User: The target is a heme biosynthesis enzyme from Cytophaga, possibly just one domain of it.

Target sequence: MNRLEYLLQLHQEQPEDPFLLYGIALEYQKSESPETSSVFDQLLTTFPSYLPTYYQAAAYFSEGGLHEKALTIYTIGIELAQQQNELKTLAELKNAKQNLEIDLM

Starting minibinder: SEEEILEIFAPLFAKVKARANGMSPAELEDLLQEFWNAFDGGDYEGFLASLRRRRRRRRRRRRRRRRRRR

Where do they meet?

Expert: Two binder helices, joined by a short loop, lie against a mostly helical site. Target Tyr6, Leu7, Leu10, Phe19 and Tyr22 offer hydrophobic surface, flanked by charged residues such as Arg3, Lys88 and Glu92. All structures and binding outcomes here are computed predictions, not measurements. Each step makes swaps in the parent sequence, meaning the best binder so far.

User: Briefly, what does Leu32 to Ile do to binding?

Expert: It is predicted to impair it. This second-helix residue keeps its contact with target Phe19 and adds Tyr22, so lost contacts are not the explanation. Isoleucine's branching near the backbone may suit the helix less well.

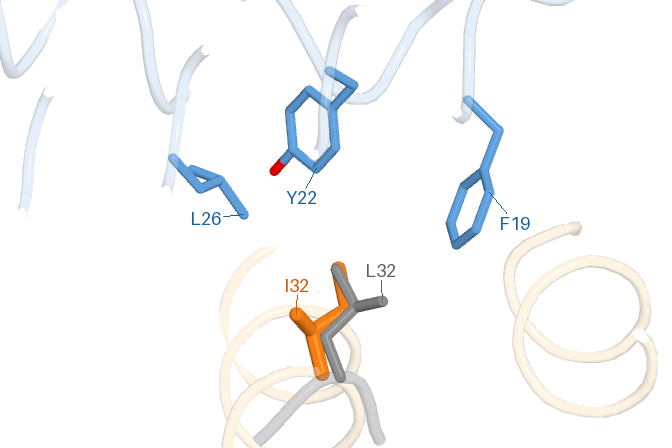
Leu32 to Ile beside Phe19, Tyr22 and Leu26, with the old side chain gray, the new one orange and target residues blue. In every panel, a dashed line is a polar contact in that particular model; the text follows the consensus of the predictions, so the two can differ.

User: Does Phe9 to His with Phe39 to Gln gain or lose affinity?

Expert: It loses a great deal in the prediction, and no reliable bound arrangement emerges. In the parent, first-helix Phe9 only grazes target Tyr6, while second-helix Phe39 rests against Arg3 and Tyr6. Making both more polar may cost hydrophobic cover.

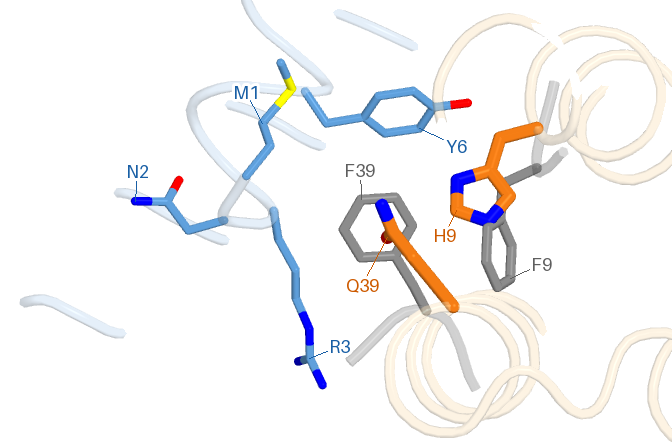
Phe39 to Gln and Phe9 to His, with target Met1, Asn2, Arg3 and Tyr6.

User: Does Ser24 to Thr with Trp36 to Phe bind more tightly?

Expert: No, far less tightly in the model. In the loop, Thr24 lacks serine's hydrogen bond to target Glu92, and neighboring bonds to Glu92 and Lys88 vanish. In the second helix, the smaller Phe36 trades target Tyr6 for Glu27. Either swap could be responsible.

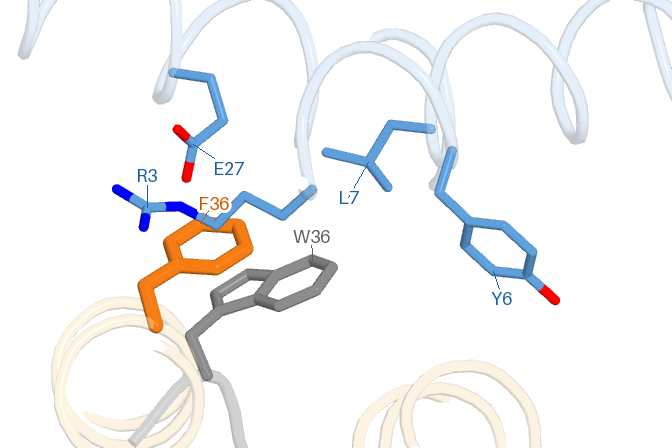
Trp36 to Phe, with target Arg3, Tyr6, Leu7 and Glu27.

User: And the effect of Ala26 to Ser with Gln33 to Asp?

Expert: Predicted binding improves. Near the start of the second helix, Ser26 keeps the backbone hydrogen bond to target Glu92 and adds another through its hydroxyl. Asp33 forms a salt bridge with target Lys30, where glutamine had no lasting partner. Both plausibly help, and both enter the parent sequence.

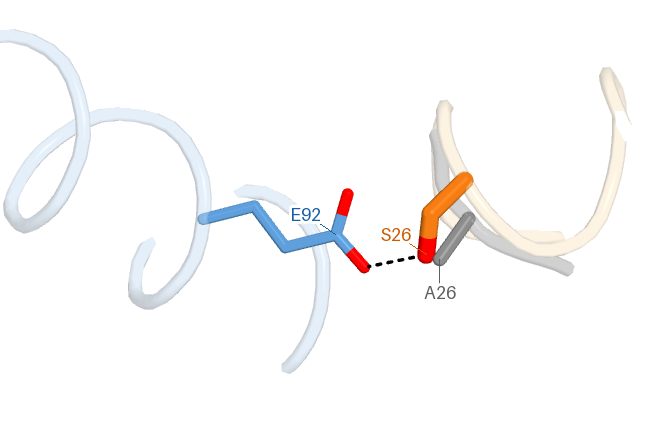
Ala26 to Ser, with target Glu92.

User: Is Leu32 to Gln with Asp40 to Thr a gain or a loss?

Expert: A large predicted loss. Polar Gln32 only brushes target Phe19 and Tyr22, against which leucine was seated. Farther along the helix, uncharged Thr40 gives up the salt bridge to target Arg3. Binder Asp33 loses its bridge too.

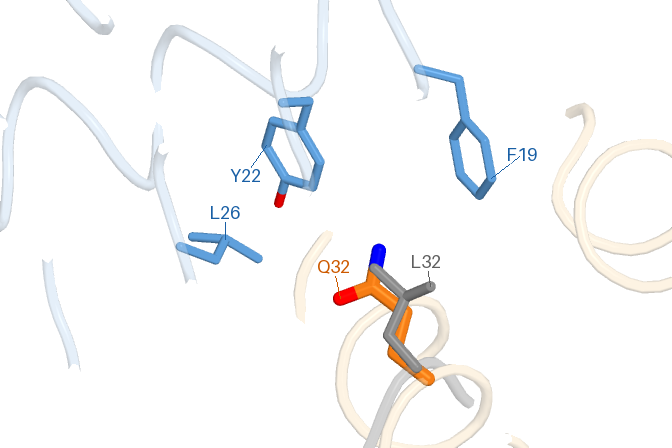
Leu32 to Gln, with target Phe19, Tyr22 and Leu26.

User: Is binding tighter with Phe9 to Met and Ala20 to Met?

Expert: No, it is expected to be much weaker. Met9 gains contact with target Tyr6, and Met20, late in the first helix, meets target Phe19 as alanine did. But the Asp33 bridge disappears and other contacts rearrange, perhaps because Met20 needs more room.

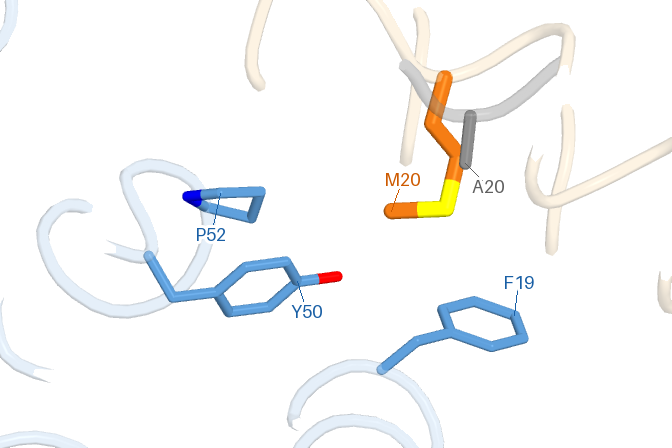
Ala20 to Met, with target Phe19, Tyr50 and Pro52.

User: What does Asn37 to Arg do?

Expert: It has essentially no predicted effect. The second-helix asparagine hydrogen-bonds to target Arg3, whereas arginine, carrying the same charge as that partner, hardly reaches it. That bond seems dispensable, and the parent stays unchanged.

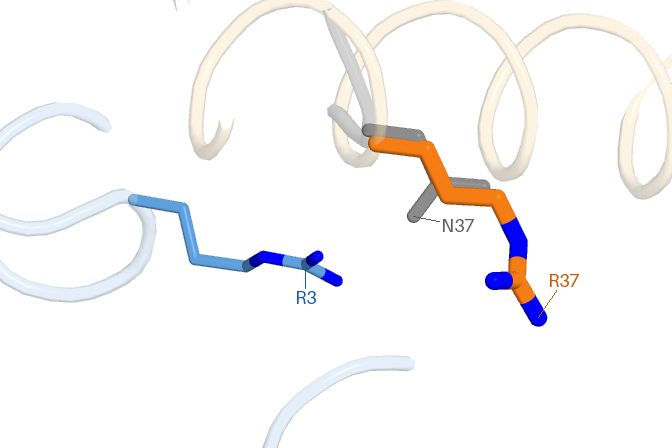
Asn37 to Arg, with target Arg3.

User: Does affinity rise or fall with Glu27 to Gln and Asp33 to His?

Expert: Computed affinity falls. The swaps remove two negative charges from the second helix, and with them the salt bridges to target Lys88 and Lys30. Their separate costs are unknown.

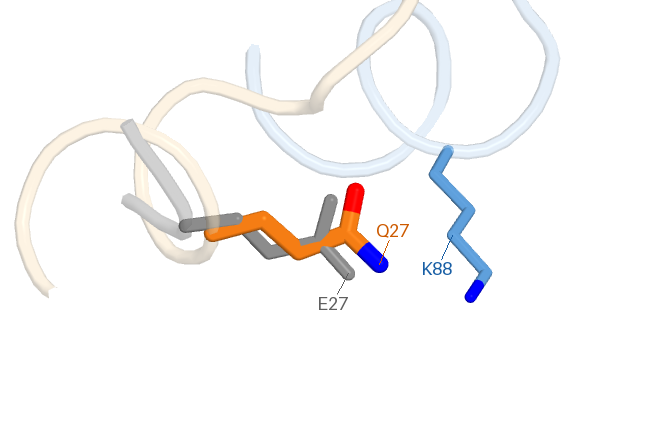
Binder Glu27 to Gln, with target Lys88.

User: Does Phe9 to Met alone bind more tightly?

Expert: No, about as tightly in the model, so it is not kept. Phe9 has no stable target contact in this parent, and methionine just skims target Tyr6. This points to Met20, alone or in combination, as the trouble in the earlier pair.

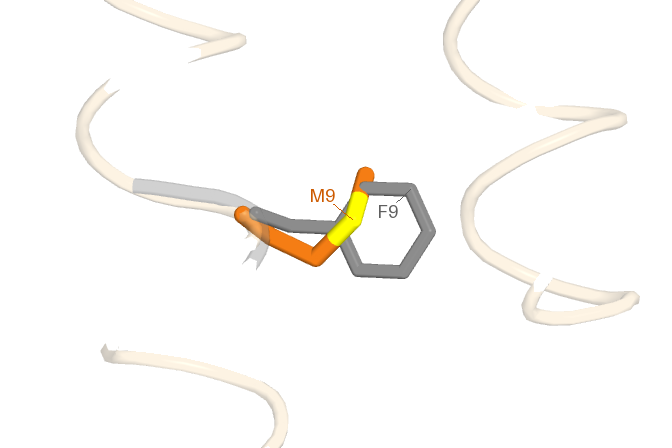
Phe9 to Met, with no target residue near enough to be drawn.

User: How do Pro25 to Gly and Phe39 to Leu affect binding?

Expert: They are predicted to impair it severely. Pro25 opens the second helix against target Tyr55 and Thr89; glycine loses both, making a backbone hydrogen bond to Gln56 instead. Leu39 lets go of target Asn2, Arg3 and Tyr6, so packing suffers at both ends of the interface.

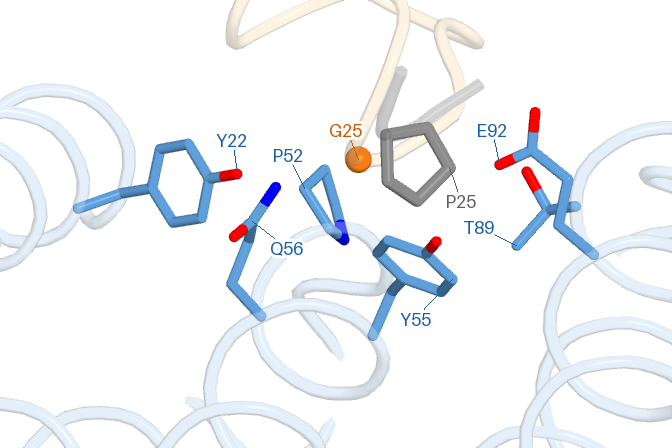
Pro25 to Gly, with target Tyr22, Pro52, Tyr55, Gln56, Thr89 and Glu92.

User: Does Pro25 to Gly alone gain or lose?

Expert: It loses predicted affinity, though less than the pair. Backbone hydrogen bonds to target Gln56 and Glu92 apparently cannot replace proline's packing and rigidity. The gap between these two steps suggests Phe39 matters too.

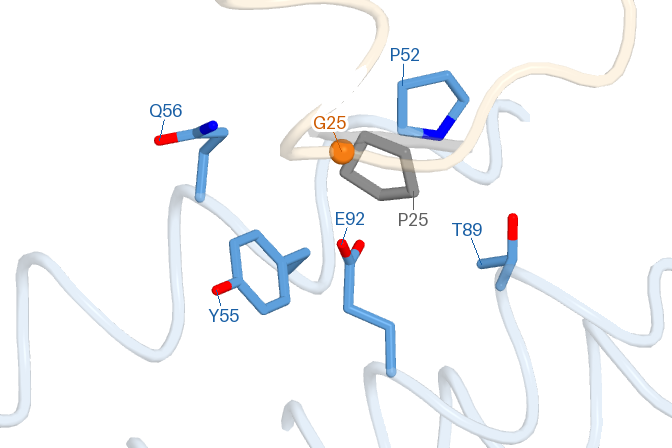
Pro25 to Gly, with target Pro52, Tyr55, Gln56, Thr89 and Glu92.

User: Do Glu2 to Phe and Phe13 to Lys tighten binding?

Expert: No, modelled binding is far weaker. In the first helix, Phe2 moves from target Met1 to Gln9. Lys13 bonds with target Gln14 and Asp17 and still meets Phe19, but abandons Leu10 and Leu20. A charge on this greasy patch is the likelier culprit, though it is not isolated.

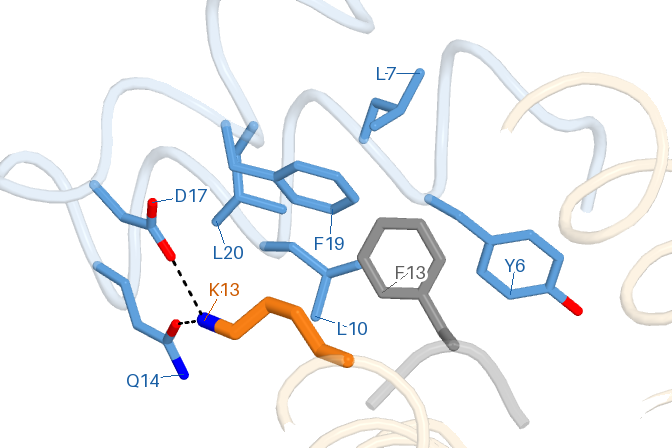
Phe13 to Lys, with target Tyr6, Leu7, Leu10, Gln14, Asp17, Phe19 and Leu20.

User: What about Met23 to Arg with Asp33 to Ala?

Expert: Predicted binding is impaired. Loop position 23 hardly reaches target Thr89 with either side chain. The clearer change is that Ala33 cannot pair with target Lys30, and hydrogen bonds to Gln56 and Arg3 also drop out.

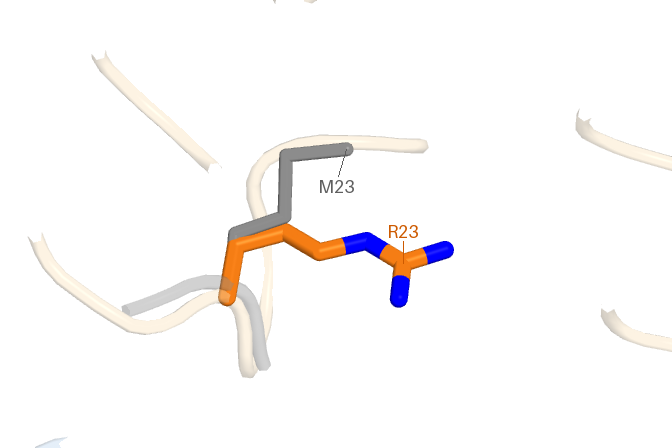
Met23 to Arg, with no target residue within drawing range.

User: Is Pro25 to Leu with Asp33 to Tyr a gain or a loss?

Expert: A large loss in computed affinity. Leu25 keeps proline's partners and adds target Pro52 and Glu92, but binder Ser24 loses its hydrogen bond to Glu92, and Tyr33 loses the Lys30 bridge. The extra packing apparently does not compensate.

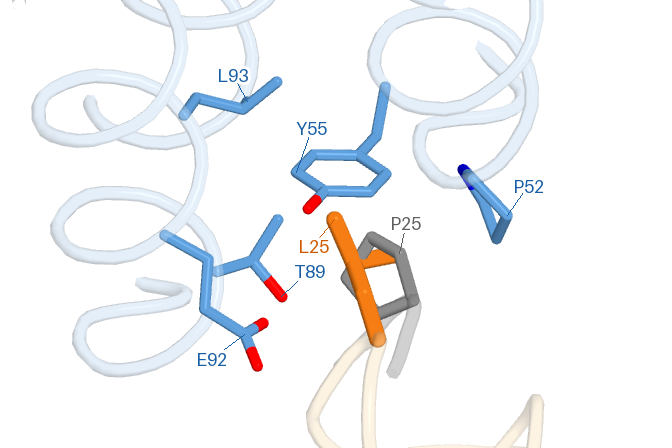
Pro25 to Leu, with target Pro52, Tyr55, Thr89, Glu92 and Leu93.

User: Does Trp36 to Leu with Phe39 to Leu bind more tightly?

Expert: No, less tightly in the prediction. Leu36 keeps target Arg3 and Leu7 and reaches Glu27, but loses Tyr6 and a backbone hydrogen bond to Arg3. Leu39 retains only Tyr6. Broad aromatic rings probably cover this surface better.

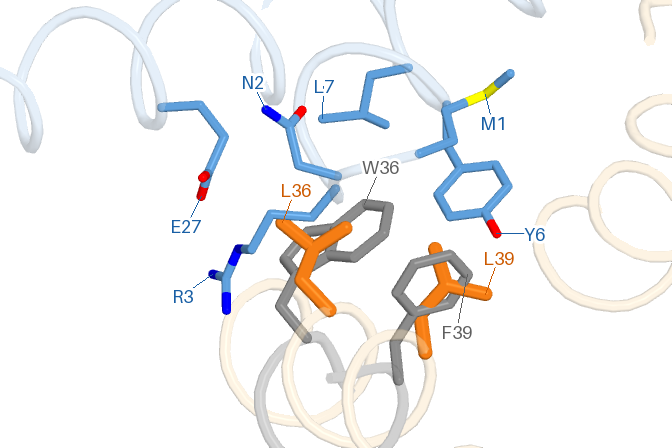
Trp36 to Leu and Phe39 to Leu, with target Met1, Asn2, Arg3, Tyr6, Leu7 and Glu27.

User: What does Gly22 to Thr do?

Expert: Predicted binding hardly changes, and the parent stands. This loop glycine only grazes target Glu86, and threonine finds no regular partner, so there seems little at stake.

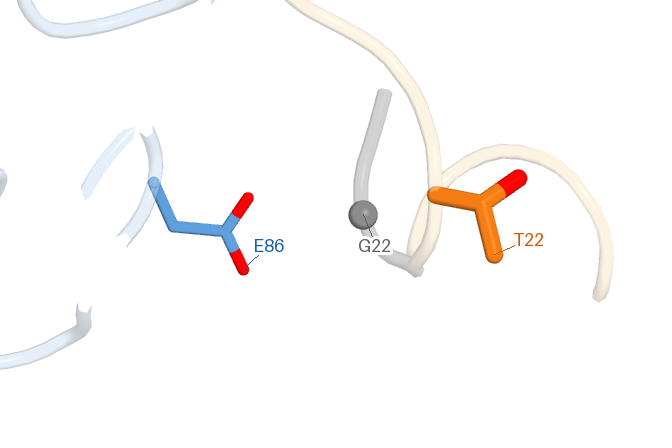
Gly22 to Thr, with target Glu86.

User: Does Ile5 to Met gain or lose affinity?

Expert: It gains predicted affinity and joins the parent sequence. Isoleucine had no lasting target contact, whereas the longer, flexible methionine reaches target Tyr6. Binder Phe9 now meets Tyr6 and Leu10, and Ala10 meets Leu10, while Leu6 and Phe13 each shed a contact. The first helix seems to settle more favorably.

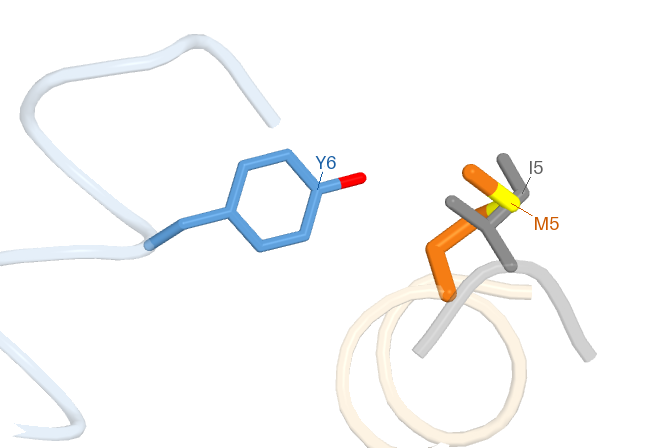
Ile5 to Met, with target Tyr6.

User: Is binding tighter with Trp36 to Phe alone?

Expert: No, it is expected to be weaker. Phenylalanine keeps target Arg3 and Leu7 and adds Glu27, so the contacts offer no clear reason. Tryptophan's larger ring may fill the space better.

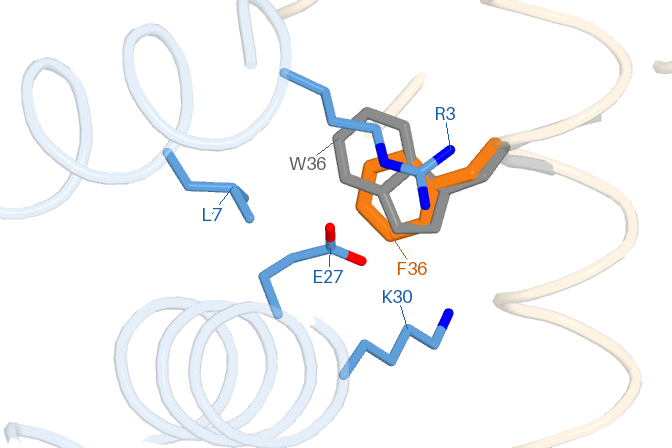
Trp36 to Phe, with target Arg3, Leu7, Glu27 and Lys30.

User: And the effect of Ser24 to Glu with Asp40 to Gln?

Expert: Predicted binding is badly impaired, with no dependable placement on the target. Glu24 could repel target Glu92, serine's hydrogen-bond partner, and neutral Gln40 cannot form the Arg3 salt bridge. Either or both may be responsible.

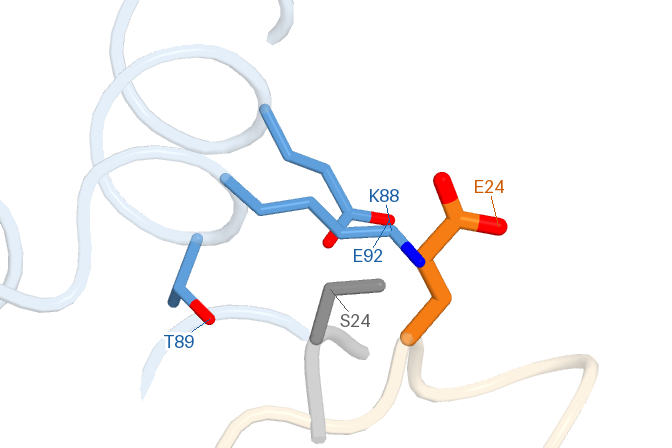
Ser24 to Glu, with target Lys88, Thr89 and Glu92.

User: Which design comes out best?

Expert: The one carrying Ile5 to Met, Ala26 to Ser and Gln33 to Asp. It is predicted to bind far better than the start, with a confidently modelled interface.

Final sequence: SEEEMLEIFAPLFAKVKARANGMSPSELEDLLDEFWNAFDGGDYEGFLASLRRRRRRRRRRRRRRRRRRR

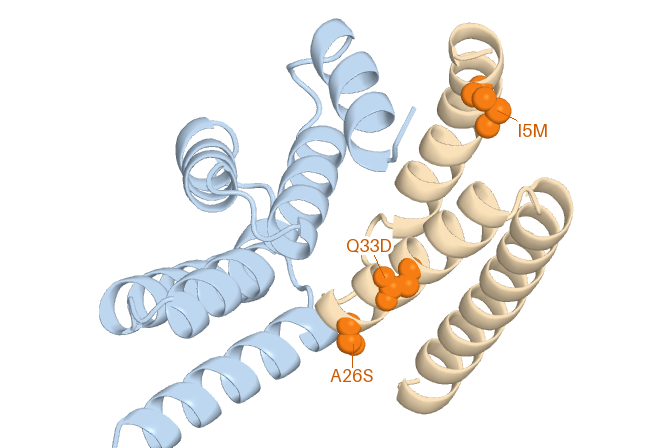
The final complex, with the target pale blue, the binder pale orange and side chains that differ from the start as orange spheres.

User: So what does this target want from a binder?

Expert: The predictions favor a hydrophobic center with matched polar edges. Binder Met5, Phe9 and Phe13 cover the target's Tyr6, Leu7, Leu10 and Phe19 patch. They also favor a small residue at 20, proline at 25 against target Tyr55 and Thr89, leucine at 32, and large aromatics at 36 and 39 near target Arg3, Tyr6 and Leu7.

At the edges, they favor serines at 24 and 26 for target Glu92, and acidic residues at 27, 33 and 40 for target Lys88, Lys30 and Arg3, although these positions change only in paired swaps. Binder positions 22 and 37 tolerate the replacements tried.

The predictions argue against putting polar groups on the hydrophobic patch, shrinking Trp36 or Phe39, replacing Pro25 and removing the acidic partners. Added contacts alone do not ensure better predicted binding.